Substitutions in a nanobody against a DUF402 protein

Our target was a DUF402 domain-containing protein from the FCB group.

Target sequence: MCDLVARGTDWVVLSYVSNRAWEVAGALLPAGSQTLAFYQTDVAHVLWRMCAPSGNLKGHLFHICRDVQVEEHKVSYLDLLLDIWISSDGVVEVLDREDVDVCYREGKLGEADLKAIAAEEKRIVTHWPVLVREMDALLSDL

Starting nanobody, numbered sequentially along the chain: QVQLVESGGGLVQVGGSLRLSCVVSGSLLRLSDVGWYRQAPGKRREMVADINPFQNDDYAGSVKGRFTISRDNAKKTSYLQMNNVKPEDTGVYYCRLRRLSDYWGQGTQVTVSS

Predicted complex (target, then binder):
């Protein structure tokens, strides 16, 4: 269940509000926390901006992925498992790397996927402030 | 290996309650969709409940108001609380986790007796 916040030809921003508390990378997200999910065709990540019910930023979560498709009534992508958490204080944490290794050994990821994951991980870790500002700019035009 | 282990099944009387657990190896539970499915003898496996990473839950009409799905990411566990059980709730209950791929547990038997 989500609300449409904004969309363009090849991108969309969706809002999700949690029914219950949950956590990411040790950050507590109380019930009522809002996530703005940014999807854009041909971008190798999905970005979640997560705020407490008060509106306070908890952090940004980058999901490394491929095949992001933004269509009139759906968004689809292939989640490549590696996630990068950026805390409200700007601390970077890479999540779920061991799961990438497991899925590669199981044949669910290939060598090209590993190369794409590594390249996008480096790009995000290096340039995340710019990436966040670019996505925030989509919202400021509303 | 990604593993899902269900537990908590067994014999329960009509109108009773039972709680099923699904423990997920690794870190995958936190950001995955989780579902519970059931299969009665001679029938197709059917969705019972699901919950997304944002803790939004949904239910099959036949269990709405009686069953509750939840997850505890710190314990890497999804729960299915079954209240006011009926004979038609008898079956093997499976935990499903969807992220890169579909992962299924081995199932746990629930038998509702009169």
């Amino acid at each position: 269940m989500c609300d449409l916040v904004a969309r363009g030809t090849d991108w969309v921003v969706l809002s999700y509000v949690s029914n219950r508390a949950w956590e990411v990378a040790g950050a507590l997200l109380p019930a009522g926390s809002q996530t703005l999910a940014f999807y854009q065709t041909d971008v190798a990540h999905v970005l979640w901006r997560m705020c407490a019910p008060s509106g306070n930023l908890k952090g940004h979560l980058f999901h490394i992925c491929r095949d992001v498709q933004v269509e009139e009534h759906k968004v689809s992508y292939l989640d490549l498992l590696l996630d990068i958490w950026i805390s409200s204080d700007g601390v970077v944490e890479v999540l779920d790397r061991e799961d990438v290794d497991v899925c590669y050994r199981e044949g669910k990821l290939g060598e090209a996927d590993l190369k794409a994951i590594a390249a996008e991980e480096k790009r995000i870790v290096t340039h995340w402030p710019v990436l966040v500002r670019e996505m925030d700019a989509l919202l400021s035009d509303l | 290996q990604v593993q899902l282990v269900e537990s908590g099944g067994g014999l329960v009387q009509v109108g009773g309650s039972l709680r099923l657990s699904c423990v997920v190896s690794g870190s995958l539970l936190r950001l995955s969709d989780v579902g519970w499915y059931r299969q009665a003898p001679g029938k197709r496996r059917e969705m019972v409940a699901d919950i997304n990473p944002f803790q939004n839950d949904d239910y099959a009409g036949s269990v709405k108001g009686r069953f509750t799905i939840s997850r505890d990411n710190a314990k890497k566990t999804s729960y299915l609380q079954m209240n006011n059980v009926k004979p038609e709730d008898t079956g093997v209950y499976y935990c499903r986790l969807r992220r890169l791929s579909d992962y299924w547990g081995q199932g746990t038997q629930v038998t509702v007796s009169s």

Every verdict on binding here came from scoring predicted structures, so neither structures nor outcomes were measured.

The first candidate, N52D, showed a predicted loss in affinity. In the binder's CDR2, N52 had only grazed target M1, and with aspartate there the nanobody could not be placed reliably. So faint a contact did not explain the loss, and we kept the starting design.

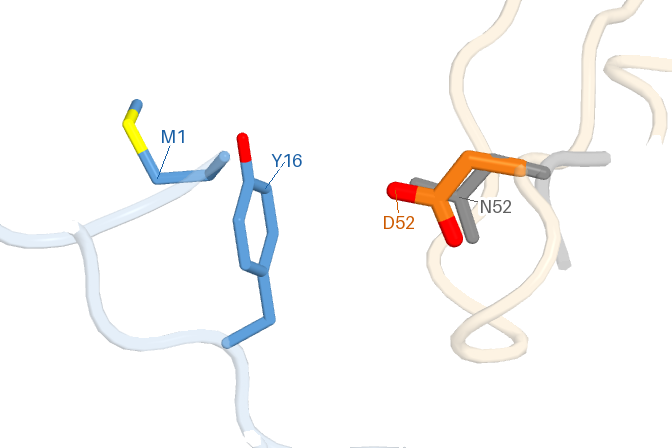
Here is N52D near target M1 and Y16, with the old side chain gray, the new one orange and target residues blue. Only one of the repeated predictions is pictured each time, with dashes for its possible hydrogen bonds; the text goes by what most predictions agree on, which may be fewer bonds.

The L31F candidate was predicted to bind far better. In CDR1, leucine had rested against target W48, L61 and D83. Phenylalanine kept those neighbors and reached V24, H63 and L95 too, suggesting that the larger ring filled a mostly hydrophobic pocket more completely. This became the best design so far.

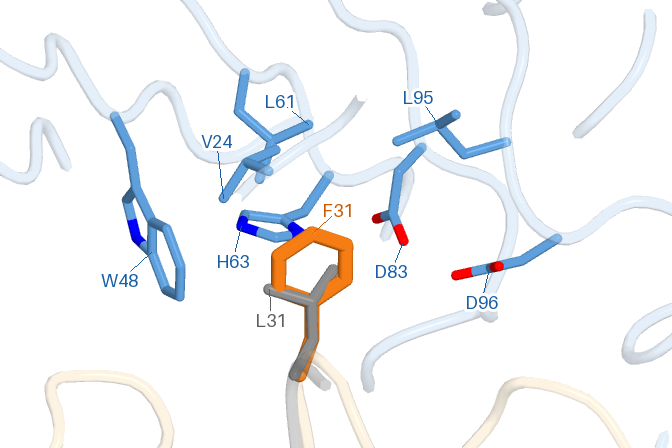
L31F is shown among target V24, W48, L61, H63, D83, L95 and D96.

I51D was expected to make the binder far inferior to that design. This CDR2 isoleucine had merely brushed target R20, and the variant had no dependable pose. Perhaps isoleucine supported the nanobody's own fold, where a charge would be unwelcome. It stayed.

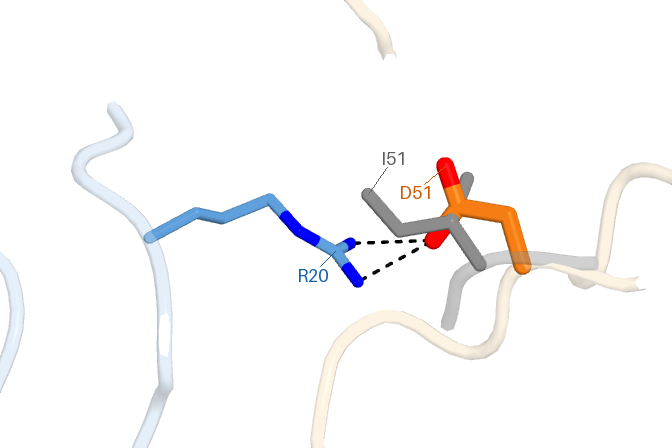
I51D is shown beside target R20.

Candidate G26V, scored against the target, gave essentially no change in predicted affinity. The CDR1 glycine had skimmed target D99, whereas valine leaned on V102. Elsewhere, CDR2 added contacts with target N19 and R20, but binder F31 lost L95 and F54 lost W22. These shifts may have cancelled, and valine was not adopted.

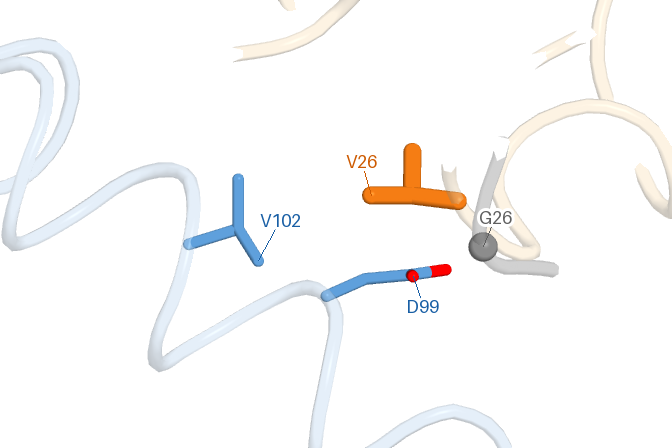
G26V appears with target D99 and V102.

The Y103E candidate was modelled as binding better. At the end of CDR3, tyrosine had hardly engaged target C103, E106 and K108. Glutamate formed a salt bridge with K108, plausibly a better use of a position facing a positive charge. Binder F31 and P53 also picked up target W22, and Q1 gained a backbone hydrogen bond to E106. We carried L31F/Y103E forward.

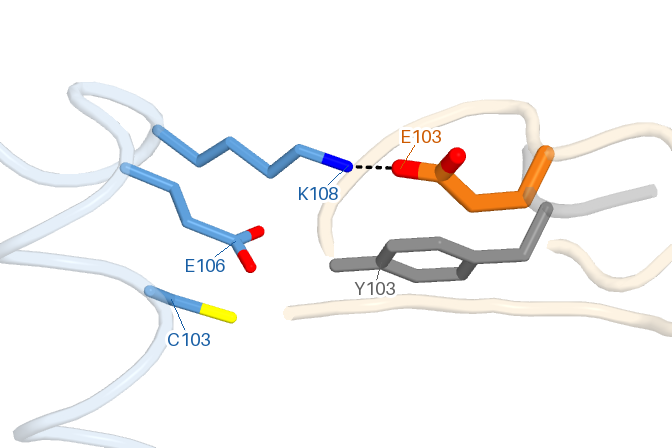
Here we see Y103E with target C103, E106 and K108.

I51G left the binder far inferior to the best design so far in predicted binding, and was dropped. Isoleucine's contact with target R20 had been marginal, yet glycine gave no trustworthy pose. Since both deleting the side chain and charging it hurt, its hydrophobic bulk probably mattered within the nanobody.

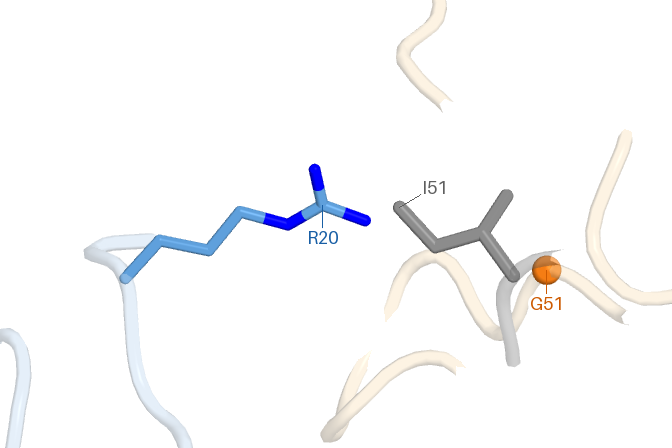
I51G is drawn next to target R20.

Candidate F31L brought a computed loss in affinity. Back at this CDR1 position, leucine held target W48, L61, H63 and D83 but fell short of W22, V24 and L95. The reversal supported the idea that the pocket needed a larger side chain, and phenylalanine remained.

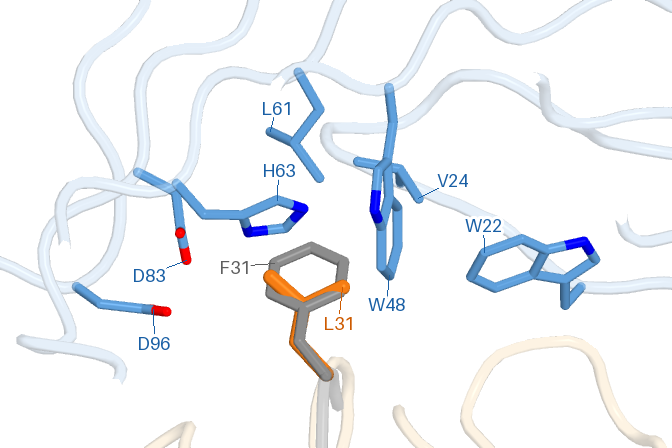
F31L is shown among target W22, V24, W48, L61, H63, D83 and D96.

The F54M candidate was predicted to bind worse. In CDR2, phenylalanine had nestled against target Y16, W22, T35 and W48. Methionine reached the same residues, but the backbone hydrogen bonds from binder positions 54 and 55 to target N19 disappeared. A flexible chain may have seated the loop less well than a flat ring, and we kept F54.

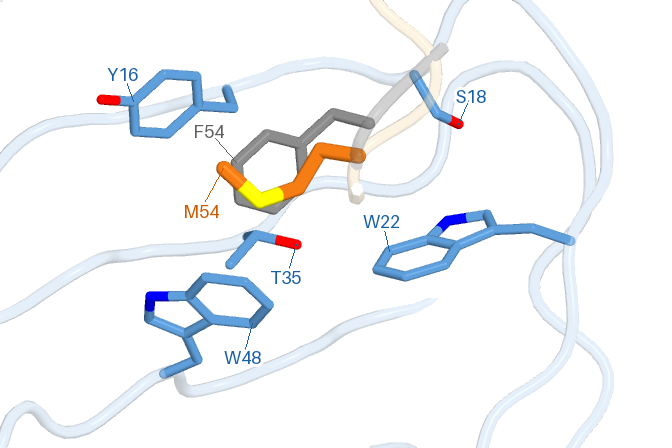
F54M appears with target Y16, S18, W22, T35 and W48.

F54I was expected to make the binder inferior too, and was set aside. Isoleucine retained the same packing partners but lost the main-chain hydrogen bond to target N19, while binder P53 came away from W22 and W48. With both replacements, hydrophobicity alone seemed insufficient for this aromatic patch.

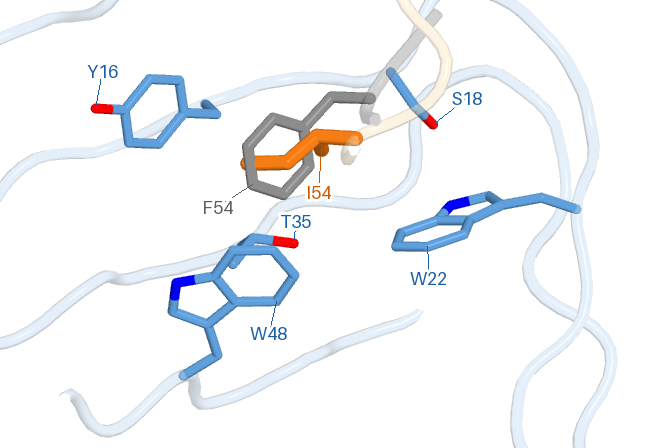
F54I appears with target Y16, S18, W22, T35 and W48.

Candidate S27G showed a loss in predicted affinity. The CDR1 serine had hydrogen-bonded through its backbone to target D99, which glycine only grazed. Glycine has the same backbone groups, so the likelier cause was a looser loop. Serine was retained.

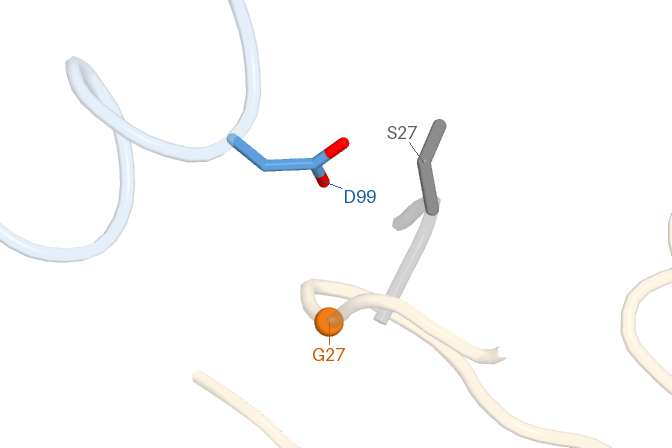
S27G is shown near target D99, with the old binder laid onto the new pose.

The L100N candidate was modelled as binding far worse. In CDR3, leucine had lain against target L78, L81, C103, K108 and L109, while asparagine yielded no convincing placement. A polar amide presumably suited that largely greasy surface poorly, and leucine stayed.

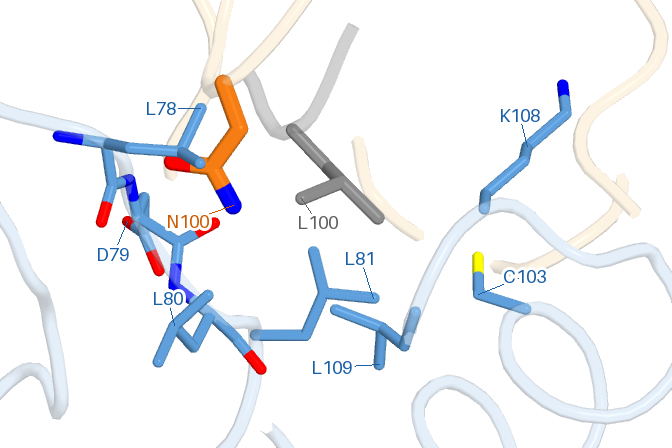
L100N is laid onto the earlier design's pose, among target L78, D79, L80, L81, C103, K108 and L109.

P53D made the binder far inferior in the prediction, and was discarded. The CDR2 proline had sat against target W22 and W48, which aspartate scarcely reached, and CDR1 lost contacts as well. The substitution probably both removed a restraint on the loop and put a charge beside nonpolar rings.

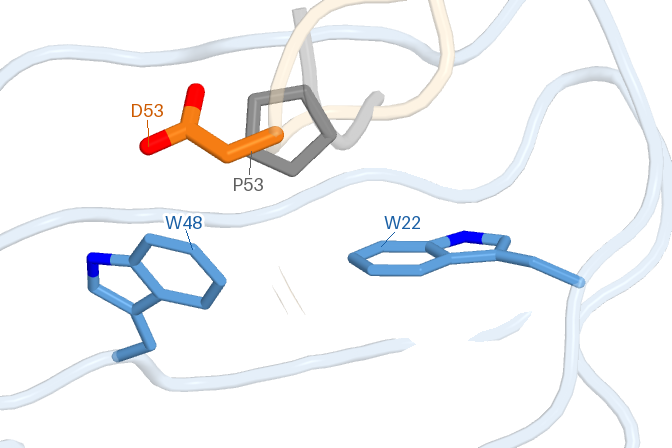
Here we see P53D with target W22 and W48.

Candidate F31T gave a large computed loss in affinity. Of phenylalanine's partners, threonine kept only target H63, adding a hydrogen bond to D79. Binder P53 and F54 also lost contacts. The new bond evidently could not make up for an underfilled pocket, so F31 stayed.

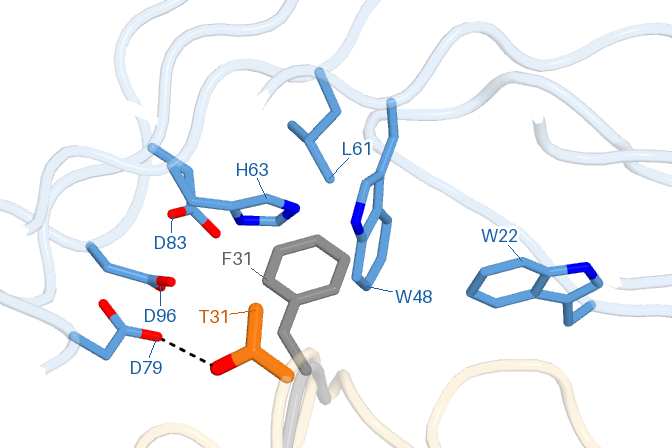
F31T is shown among target W22, W48, L61, H63, D79, D83 and D96.

The Q55H candidate was predicted to bind better. Like glutamine, this CDR2 histidine rested on target R20 and made a backbone hydrogen bond to N19. Meanwhile, binder D57 lost its salt bridge to R20 and I69 its backbone hydrogen bond there, so the contacts did not explain the gain. L31F/Q55H/Y103E became the best design so far.

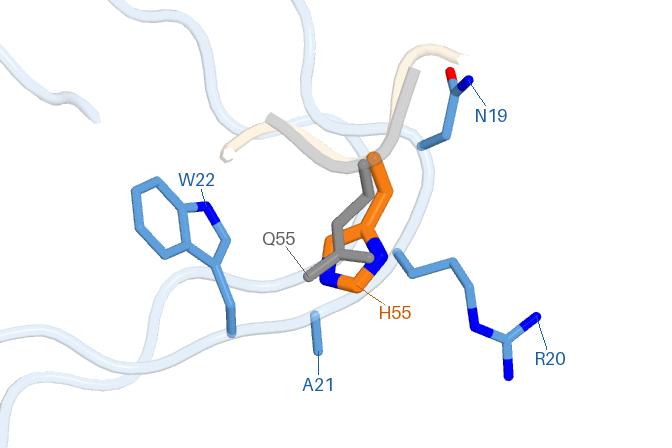
Q55H appears with target N19, R20, A21 and W22.

I51D, tried on this new background, was expected to make the binder far inferior, and was not kept. Neither residue touched the target consistently, and the only contact lost was the hydrogen bond from binder N56 to target N19. That again hinted at a structural role for isoleucine.

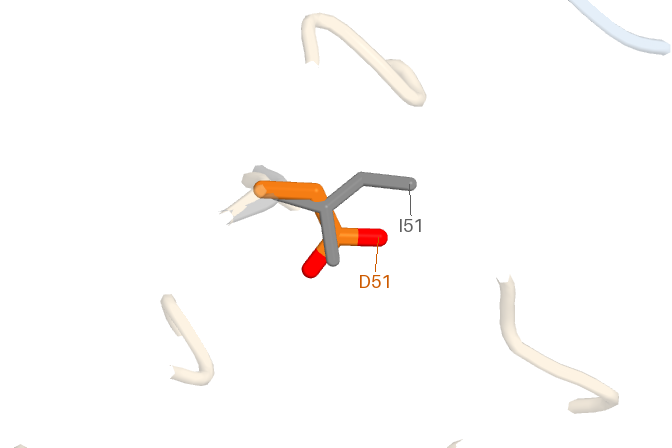
I51D is shown with no target residue close enough to draw.

Candidate G26V, also revisited, showed a predicted loss in affinity. Valine again traded a glancing contact with target D99 for packing on V102. CDR2 gained some contacts, but binder P53 lost W22 and W48, and F31 lost L95. Reaching V102 seemed on both occasions to cost packing elsewhere, and glycine remained.

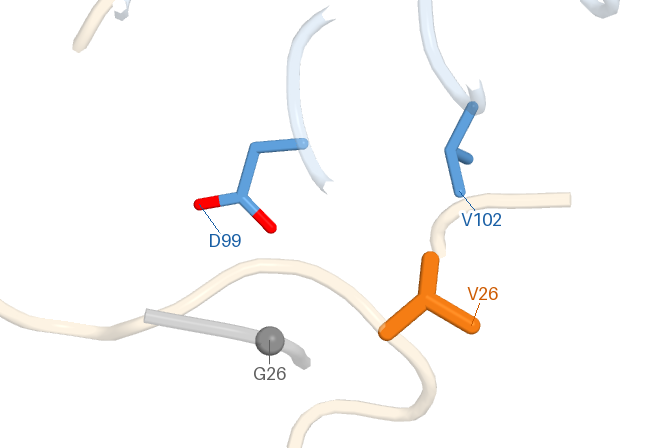
G26V is drawn beside target D99 and V102.

The L28N candidate was modelled as binding about equally well. In CDR1, leucine had leaned on target L81 and D99, whereas asparagine hydrogen-bonded to D96. Binder R99 gained salt bridges to target D96 and D99, while binder V2 let go of E106 and K108. The exchange apparently broke even, and we kept leucine.

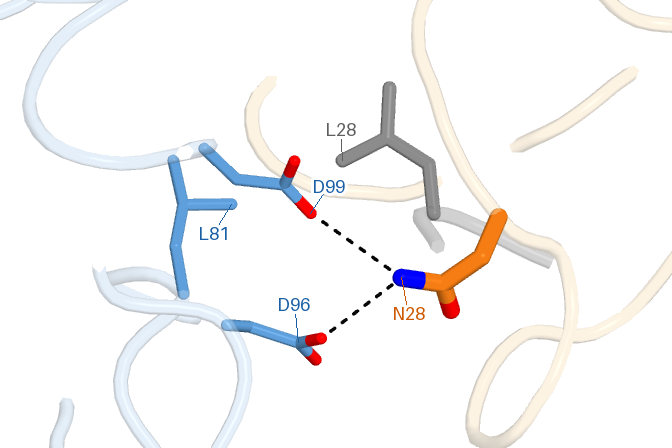
L28N appears with target L81, D96 and D99.

That left L31F/Q55H/Y103E as the best design overall, with a confidently modelled interface and far better predicted binding than the start.

Final sequence: QVQLVESGGGLVQVGGSLRLSCVVSGSLLRFSDVGWYRQAPGKRREMVADINPFHNDDYAGSVKGRFTISRDNAKKTSYLQMNNVKPEDTGVYYCRLRRLSDEWGQGTQVTVSS

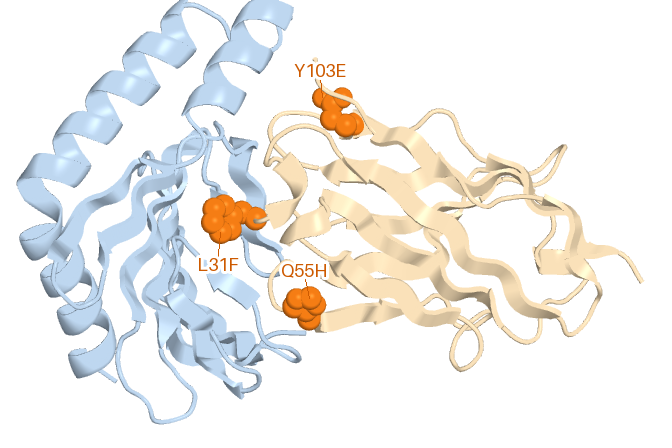
The whole final complex is shown with the target pale blue, the binder pale orange and the side chains that differ from the start as orange spheres.

So what did this target want from a binder? The predictions favored aromatic and nonpolar packing around its W22 and W48. At binder position 31, phenylalanine beat leucine and far outdid threonine. At 54, phenylalanine beat both aliphatic alternatives, with proline preferred next door at 53. At a second patch, around target K108 and L109, they favored a hydrophobic leucine at binder position 100 and a negatively charged glutamate at 103. Histidine was preferred at 55, for unclear reasons.

In the final model, binder R30 and R99 also paired with the target's aspartates, and N56 hydrogen-bonded to V17 and N19, although no candidate tested those positions. Position 28 accepted either leucine or asparagine.

The predictions argued against shrinking binder residue 31, putting aspartate at 52 or 53, or placing a polar amide at 100. They disfavored glycine at 27 and found no benefit in valine at 26. They also strongly favored keeping I51 over aspartate or glycine, a reminder that a residue that hardly meets the target is not necessarily free to change.